The binder covers a surface made of the target's first helix, several strands and their adjoining loops, where hydrophobic side chains lie among glutamates. The target is a Tir chaperone (CesT) family protein from Duganella, and the binder is a 64-residue miniprotein with three strands and a helix.

Target sequence: MNNYESLFYEILTLTRSEQLCWHQIGRKENAEIILNPHLVIRQFASDMRLEGNVLGLLLLERRHLYNEEDFFIEPLEERRAELLVLAEGELIASLTEMSVRLARMMELLDLAIDQSNRRLLVQPA

Starting binder: MEPAYVAAAREVRNDRGRKFLQVRAVTADGDTFGITVPANRSPRARRILREILRVAFRIARARQ

Computed backbone of the complex, before any changes:
């Protein structure tokens, strides 16, 4: 297990136990620090403390698209998750399915969606 | 577990002109993984990333 997986699993564990909570923000937010901002479907924000460091967290639901300009030969509607970690307002790393297992990334995304939906139903802003 | 070496790195740019470094690393076990970082990270950002990764690894080990 690499160190990025360790960080991810801490975030997932805290999310599973609701010690870390996600809320939805505009899908176009933070475009300057996102590699493929036009692919973002939904965006969620949270934060956490890790031994004296306050981390900002962004979780992106985005399209995963194989695009050959001459043909569409792959499924066009697959979605993916991307996790951005910020410290002091600065992006320090971005994690994808190349960083941790896809199933775990999608679990985190689904948890964030569920938490955001519950928050809207109970305490709409 | 720490990466054994960086296998590849390439610079990419988003639609807003921001530069990123896509890094592919190989662990001591021979597994590969990728991460994306800003191409121009401040020394402080690099230090913070190292620190949080070290802490996260310690926590993960304590749970096993």
């Amino acid at each position: 297990m690499n160190n990025y997986e360790s960080l991810f699993y801490e975030i997932l564990t805290l999310t599973r136990s609701e010690q870390l909570c996600w809320h939805q923000i505009g899908r176009k937010e933070n475009a300057e620090i996102i590699l493929n901002p036009h692919l973002v479907i939904r965006q969620f924000a949270s934060d956490m403390r890790l031994e004296g460091n306050v981390l900002g967290l962004l979780l992106l639901e985005r399209r995963h698209l194989y695009n050959e300009e001459d043909f569409f030969i792959e499924p066009l509607e697959e979605r993916r998750a991307e996790l951005l970690v910020l410290a002091e307002g600065e992006l320090i790393a971005s994690l994808t399915e190349m960083s941790v297992r896809l199933a775990r990334m999608m679990e985190l995304l689904d948890l964030a969606i569920d938490q955001s939906n519950r928050r809207l139903l109970v305490q709409p802003a | 577990m720490e990466p054994a070496y960086v296998a590849a790195a390439r610079e990419v740019r988003n639609d807003r002109g921001r530069k990123f470094l896509q890094v592919r690393a190989v662990t001591a076990d021979g597994d590969t993984f990728g991460i994306t970082v800003p191409a121009n990270r401040s020394p402080r950002a690099r230090r913070i990333l190292r620190e949080i990764l070290r802490v996260a690894f310690r926590i993960a080990r304590a749970r096993q």

Every structure here is predicted, and every outcome is computed from those predictions, not measured. Each step alters the parent, meaning the best design so far. Substitutions are always in the binder, and the residues it is said to contact are always the target's.

## Step 1: Strand 2 and the early helix

Q: Arginine 18 to isoleucine changes a strand 2 residue that grazes Glu32 and Ile33. In the helix, isoleucine 48 to leucine alters a contact with Ala87 and Glu88, and leucine 49 to proline one with Ile92 and Ala93. What follows?

A: The design ranks far lower, and the parent stays. The model cannot place this binder reliably. Proline is the likeliest cause, since it lacks the backbone hydrogen that a helix needs, but its effect is not isolated.

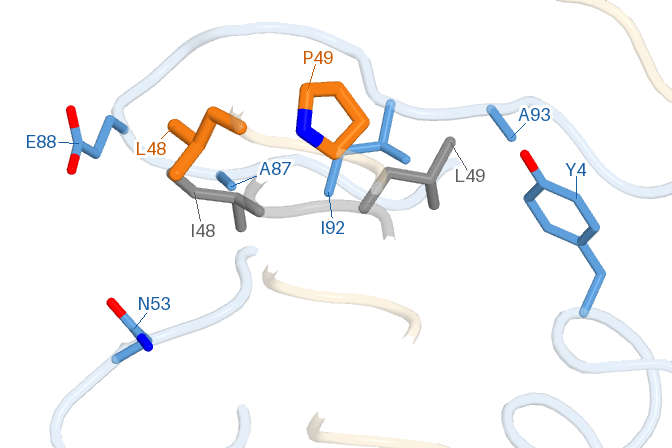
Isoleucine 48 to leucine and leucine 49 to proline near Ala87, Glu88, Ile92 and Ala93, with old side chains gray, new ones orange and target residues blue. The close-ups each come from a single predicted structure, whose polar contacts are dashed; the description keeps to bonds found in a majority of the models.

## Step 2: Positions 34, 45 and 53

Q: Glycine 34 to alanine falls where strand 3 pairs with the backbone of Met98 and Ser99. The helix takes alanine 45 to methionine, against Glu90, and leucine 53 to isoleucine, against Asn3, Tyr4 and Leu7. Does the ranking move?

A: It is about level, so the parent is kept. Binder Met45 adds Ile92 and binder Ile53 keeps leucine's partners, but backbone pairing with Ser99 and hydrogen bonds to Glu90 disappear. Gains and losses may cancel.

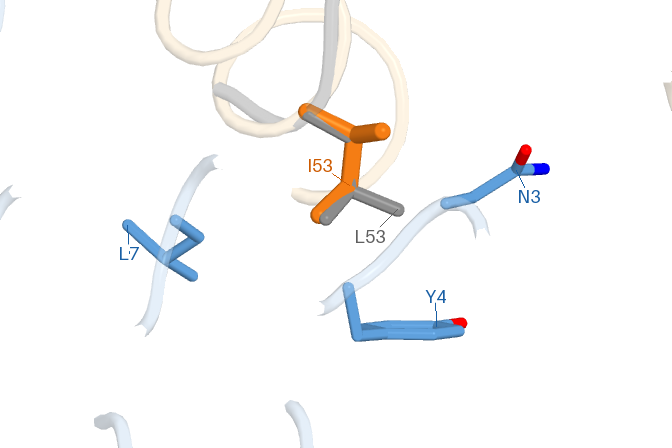
Leucine 53 to isoleucine beside target Asn3, Tyr4 and Leu7.

## Step 3: Rearranging aromatics

Q: Phenylalanine 33 to serine takes a strand 3 ring off Asn2 and Tyr4. Glutamate 51 to tyrosine adds a ring where the helix skims Asn53, and leucine 53 to tryptophan adds another against Asn3, Tyr4 and Leu7. How does the exchange fare?

A: By the model, this design is far less likely to bind, and it is dropped. No trustworthy arrangement emerges. Serine may leave Tyr4 uncovered, or tryptophan may crowd the target's helix.

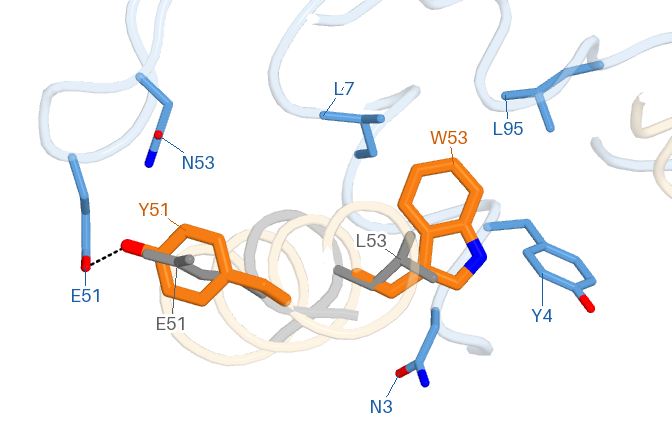
Leucine 53 to tryptophan and glutamate 51 to tyrosine, with target Asn3, Tyr4, Leu7 and Asn53.

## Step 4: Two lysines and a tyrosine

Q: Arginine 24 to lysine sits on strand 2, just within reach of Met98. With it come phenylalanine 33 to lysine, over Asn2 and Tyr4, and phenylalanine 57 to tyrosine, where the helix meets Asn3. What is the effect?

A: The result is far inferior by the score and is discarded. Binder Lys33 trades its packing for a salt bridge to Glu5, while positions 24 and 57 keep their partners. The helix end also loses contacts with Ser6 and Thr13. An exposed charge pair is probably a poor replacement for a ring against Tyr4.

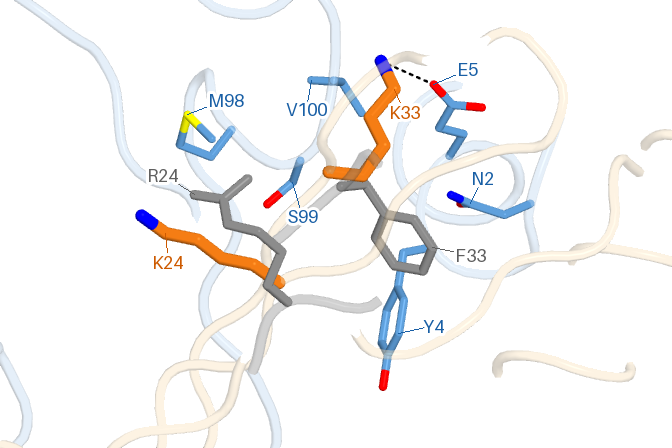
Phenylalanine 33 to lysine and arginine 24 to lysine, with target Asn2, Tyr4, Glu5 and Met98.

## Step 5: The middle of the helix

Q: Isoleucine 52 to valine removes one carbon from a side chain nestled among Leu7, Leu50, Asn53 and Leu55. Does that matter?

A: The substitution is predicted to boost binding, and this design becomes the parent. Valine touches the same residues, so the contacts do not explain the gain. Perhaps the smaller branched side chain fits this leucine-rich patch with less strain.

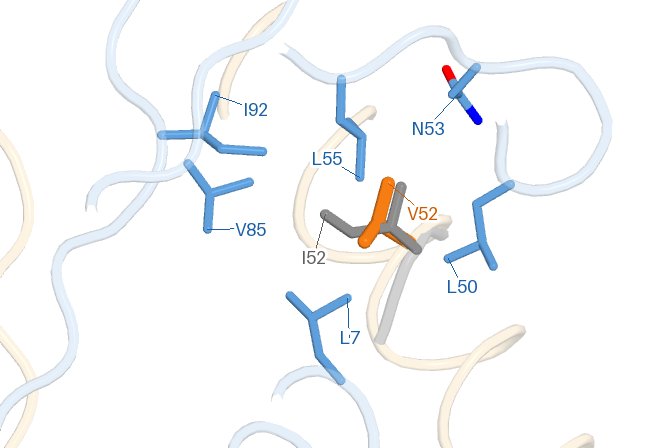
Isoleucine 52 to valine among target Leu7, Leu50, Asn53 and Leu55.

## Step 6: Positions 4, 27 and 55

Q: Alanine 4 to asparagine, in the opening loop, and threonine 27 to aspartate, on strand 2, replace residues with no lasting target contact. Valine 55 to isoleucine enlarges a helix residue resting on Leu50 and Glu51. Where does this rank?

A: It ranks higher, and all three substitutions carry forward. Binder Ile55 keeps both partners, binder Asp27 settles against Asn2, and binder Asn4 brushes it. The unchanged binder Asp29 gains a hydrogen bond to the backbone of Met1. Either a closer hold on the target's N-terminus or fuller packing on Leu50 could be responsible.

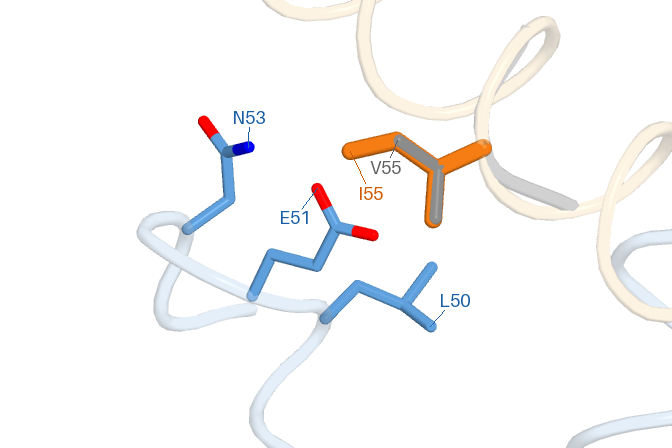
Valine 55 to isoleucine beside target Leu50, Glu51 and Asn53.

## Step 7: Polar side chains

Q: Arginine 10 to aspartate reverses a strand 1 charge at the fringe of Glu68. Isoleucine 35 to threonine changes strand 3 against Tyr4, Ala93 and Leu95, and leucine 53 to glutamine changes the helix against Asn3, Tyr4 and Leu7. What does the model predict?

A: It predicts greatly diminished binding, so the parent stands. Binder Thr35 keeps Tyr4 and hydrogen-bonds to the Ser94 backbone but leaves Ala93 and Leu95, while binder Gln53 retains only Asn3. The new bond probably cannot repay the lost hydrophobic burial.

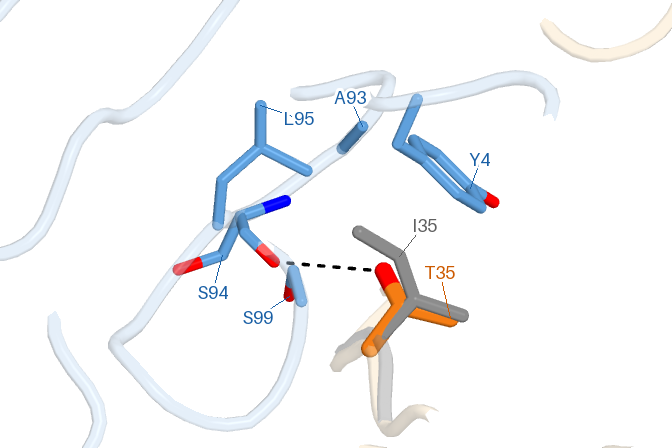
Isoleucine 35 to threonine with target Tyr4, Ala93, Ser94 and Leu95.

## Step 8: The loop before the helix

Q: Arginine 41 to isoleucine replaces a charged loop residue that only skirts Glu90 and Ile92. What does a hydrophobic side chain do here?

A: The score is essentially unchanged, and the substitution is not kept. Binder Ile41 lies against Ile92 and nearby packing grows, but contacts with Ala93 lapse, as does that of binder Phe33 with Tyr4. This looks like an even trade.

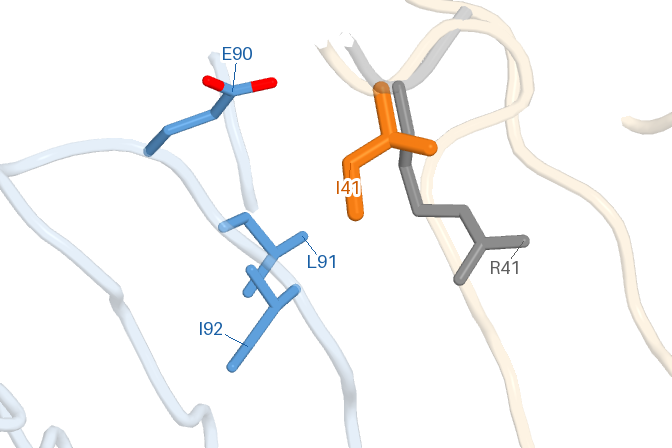
Arginine 41 to isoleucine near target Glu90, Leu91 and Ile92.

## Step 9: Strand 3 and the C-terminus

Q: Phenylalanine 33 to histidine puts a more polar ring over Asn2 and Tyr4. Arginine 63 to isoleucine replaces a helix residue that salt-bridges Glu10 and hydrogen-bonds to Thr13, and glutamine 64 to asparagine alters the free tail. How does this compare?

A: It ranks far below the parent and is set aside. Binder His33 hydrogen-bonds to Asn2 but leaves Tyr4, and neither position 63 nor 64 holds the target. Losing the aromatic packing, the salt bridge or both could account for the fall.

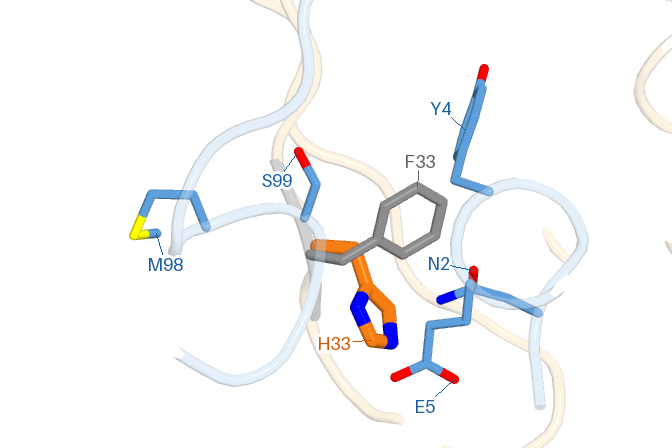
Phenylalanine 33 to histidine beside target Asn2, Tyr4 and Glu5.

## Step 10: Redistributing bulk

Q: Alanine 25 to leucine enlarges a strand 2 residue with no regular target partner. Isoleucine 35 to valine trims the contact with Tyr4, Ala93 and Leu95, and arginine 41 to methionine changes the loop grazing Glu90 and Ile92. What happens?

A: This design is superior by the score and takes over as parent. Binder Leu25 reaches Tyr4, binder Val35 keeps Tyr4 and Leu95, and binder Met41 rests on Ile92. Better hydrophobic cover of Tyr4 and Ile92 plausibly outweighs lost packing on Ala93, though no single substitution can be credited.

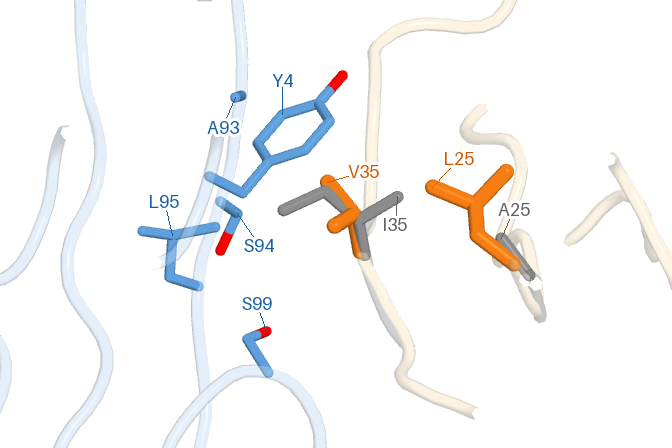
Isoleucine 35 to valine and alanine 25 to leucine around target Tyr4, Ala93 and Leu95.

## Step 11: Positions 16, 20 and 41

Q: Arginine 16 to glutamine neutralizes a loop residue on Glu32. Phenylalanine 20 to tryptophan widens the strand 2 ring against Ile33, Leu35 and Leu91, and methionine 41 to tyrosine places a ring at Ile92. How does the score respond?

A: The design is far inferior, and nothing carries forward. All three positions keep their partners, while binder Trp20 adds Ile34 and binder Tyr41 bonds to the Ile92 backbone. Elsewhere, contacts with Asn2, Asn3 and Ala31 are lost. The larger rings may shift the binder, but the contacts hardly explain so large a drop.

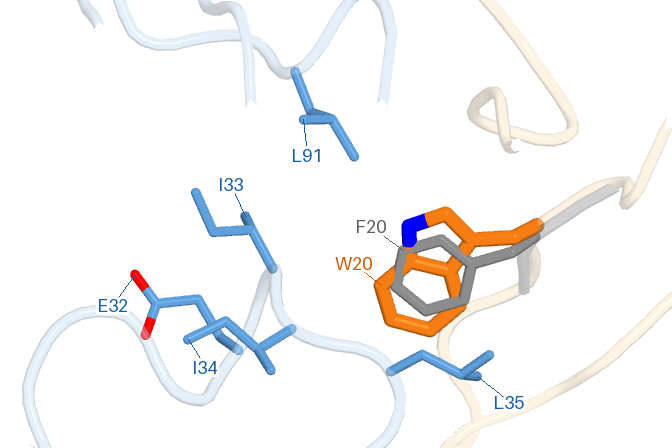
Phenylalanine 20 to tryptophan among target Ile33, Ile34, Leu35 and Leu91.

## Step 12: Positions 20, 36 and 58

Q: Phenylalanine 20 to tyrosine adds a hydroxyl by Ile33, Leu35 and Leu91. Threonine 36 to leucine lies where strand 3 pairs with Ser94, and arginine 58 to lysine shortens the helix's salt-bridge partner for Glu51. Is predicted binding affected?

A: The model finds binding less likely, and the parent remains. Binder Tyr20 bonds to the Ile33 backbone, and binder Leu36 preserves the pairing and adds Leu35, but binder Lys58 lets go of Glu51. That lost bridge is a plausible cause, since equal charge does not ensure equal reach.

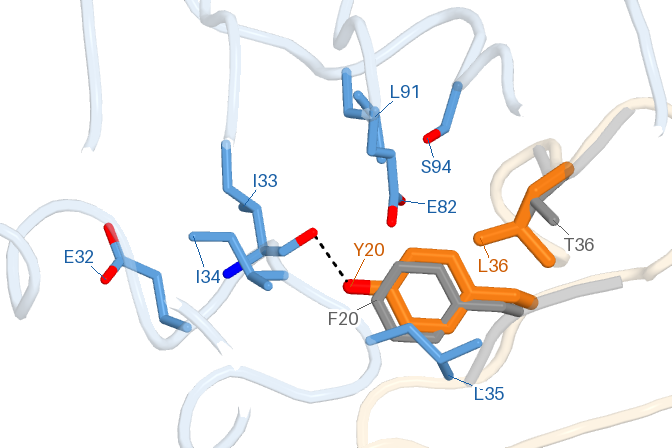
Phenylalanine 20 to tyrosine and threonine 36 to leucine, with target Ile33, Leu35, Leu91 and Ser94.

## Step 13: Strand 1

Q: Arginine 10 to threonine removes a long side chain that, in this parent, lightly touches Asn67. What difference does it make?

A: The two designs rank about equally, and arginine stays. Threonine finds no stable partner, which suggests that this position contributes little to the interface.

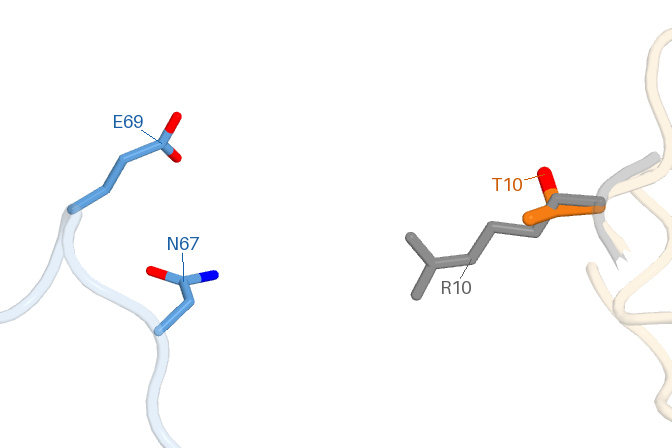
Arginine 10 to threonine near target Asn67 and Glu69.

## Step 14: Two serines and a phenylalanine

Q: Asparagine 14 to serine shortens a strand 1 residue that touches Leu35 and hydrogen-bonds to the backbone of Ala31, Glu32 and Ile34. Proline 38 to serine changes strand 3 at Leu91 and Ile92, and alanine 56 to phenylalanine enlarges the helix against Ser6 and Leu7. What is the net result?

A: The set is predicted to diminish binding and is rejected. Binder Ser14 loses the hydrogen bonds, and binder Ser38 merely brushes Leu91. Binder Phe56 spreads onto Asn3, Glu10 and Leu50, but may wedge the helices apart, since binder Leu53 loses Leu7. Any of the three could contribute.

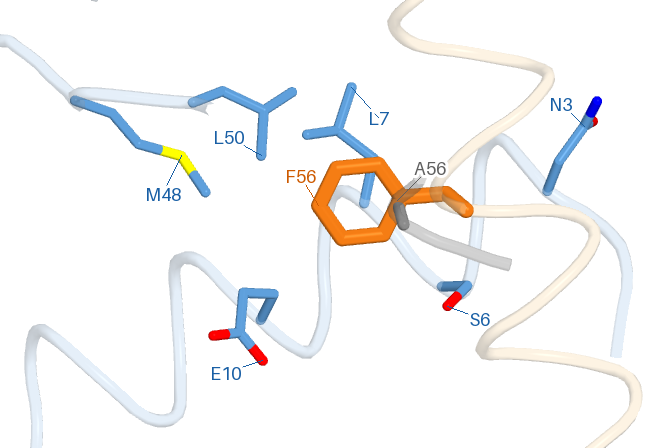
Alanine 56 to phenylalanine with target Asn3, Ser6, Leu7, Glu10 and Leu50.

## Step 15: Along the helix

Q: Arginine 44 to glutamine replaces a salt-bridge partner of Glu88. Leucine 53 to isoleucine is tried again at Asn3, Tyr4 and Leu7, now with phenylalanine 57 to leucine at Asn3. How does this combination do?

A: It ranks lower, leaving the parent in place. Binder Gln44 offers Glu88 only a hydrogen bond, binder Ile53 misses Leu7, and binder Leu57 moves to Ser6. Binder Leu25 also slips off Tyr4. Isoleucine seemed tolerated in step 2, so its companions or the changed parent probably matter.

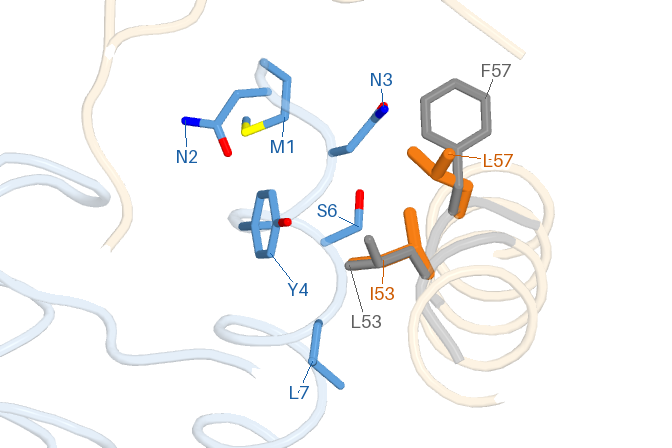
Leucine 53 to isoleucine and phenylalanine 57 to leucine along target Asn3, Tyr4, Ser6 and Leu7.

## Step 16: A methionine and two asparagines

Q: Aspartate 15 to methionine changes a loop residue that skims Pro37. The helix takes isoleucine 48 to asparagine, at Ala87 and Glu88, and isoleucine 59 to asparagine, at Glu10. What comes of these polarity swaps?

A: By the model, binding is about as likely as before, and the parent is retained. Binder Met15 meets His38, and the asparagines hydrogen-bond to Glu88 and Glu10. These helix sites probably accept polar residues because they face charged partners.

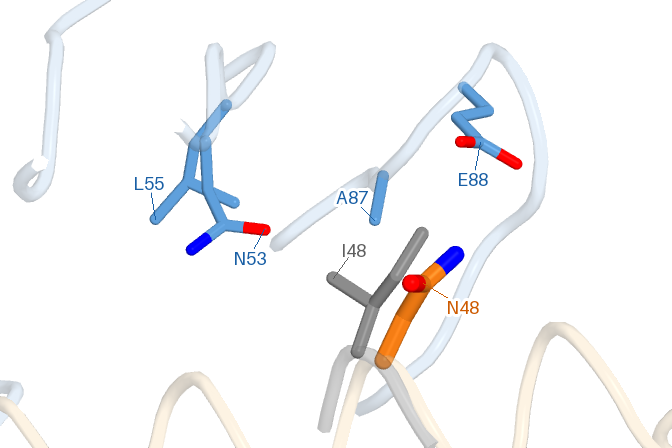
Isoleucine 48 to asparagine beside target Asn53, Ala87 and Glu88.

## Step 17: Positions 15, 33 and 35

Q: Aspartate 15 to glutamate lengthens the side chain near Pro37. Phenylalanine 33 to leucine makes the contact with Asn2 and Tyr4 aliphatic, and valine 35 to isoleucine restores the original residue against Tyr4 and Leu95. Where does this land?

A: It is inferior by the score and is not adopted. Binder Glu15 leans on Pro37 and binder Ile35 keeps its partners, but binder Leu33 touches only Asn2. Hydrophobicity alone seems insufficient at position 33, although the extra bulk at 35 may also count.

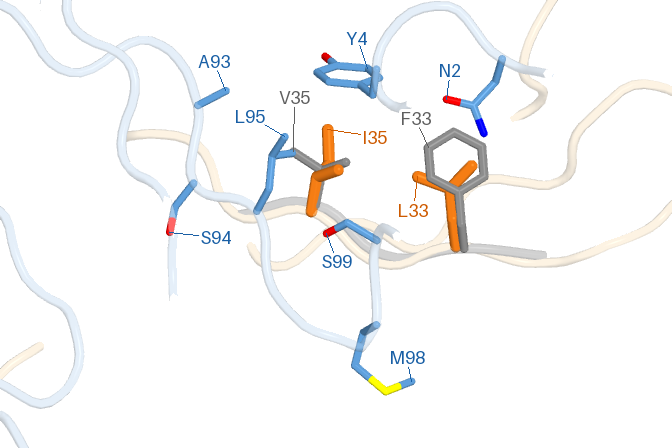
Valine 35 to isoleucine and phenylalanine 33 to leucine, with target Asn2, Tyr4 and Leu95.

## What the predictions favor

The best design comes from step 10, includes the substitutions of steps 5 and 6, and ranks far higher than the start, with a confidently predicted interface.

Final binder: MEPNYVAAAREVRNDRGRKFLQVRLVDADGDTFGVTVPANMSPRARRILREVLRIAFRIARARQ

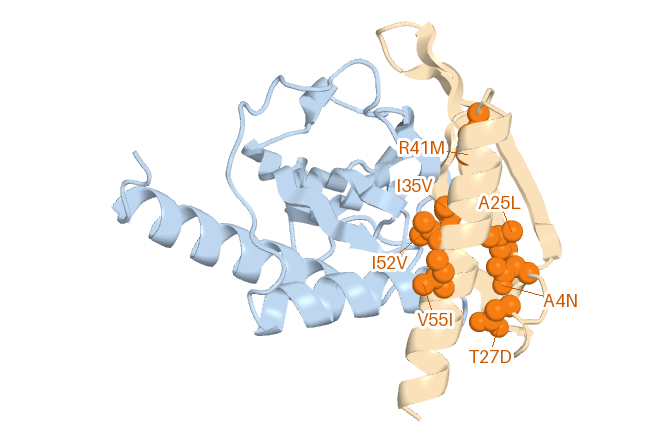
The final complex, with the target pale blue, the binder pale orange and side chains that differ from the start as orange spheres.

The predictions favor a binder strand whose Gly34 and Thr36 pair with the backbone of target Met98 and Ser94, beside closely fitted hydrophobic side chains. Binder Leu25, Phe33, Val35 and Leu53 surround target Tyr4, while binder Val52 and Ile55 cover the patch around target Leu50. Valine at 52 is the only gain shown in isolation. Binder Phe20, Pro38 and Met41 extend the packing over target Leu35, Leu91 and Ile92.

At the rim, the favored design keeps binder Asn14 for hydrogen bonds to the target backbone, and binder Arg44, Arg58 and Arg63 opposite target Glu88, Glu51 and Glu10. Binder positions 10, 15, 48 and 59 appear more forgiving.

The warnings come from combined substitutions, so each is tentative. The predictions argue against proline within the binder's helix, replacing its Phe33, polar residues at 35 and 53, larger rings at 20, 53 or 56, and giving up the rim's salt bridges.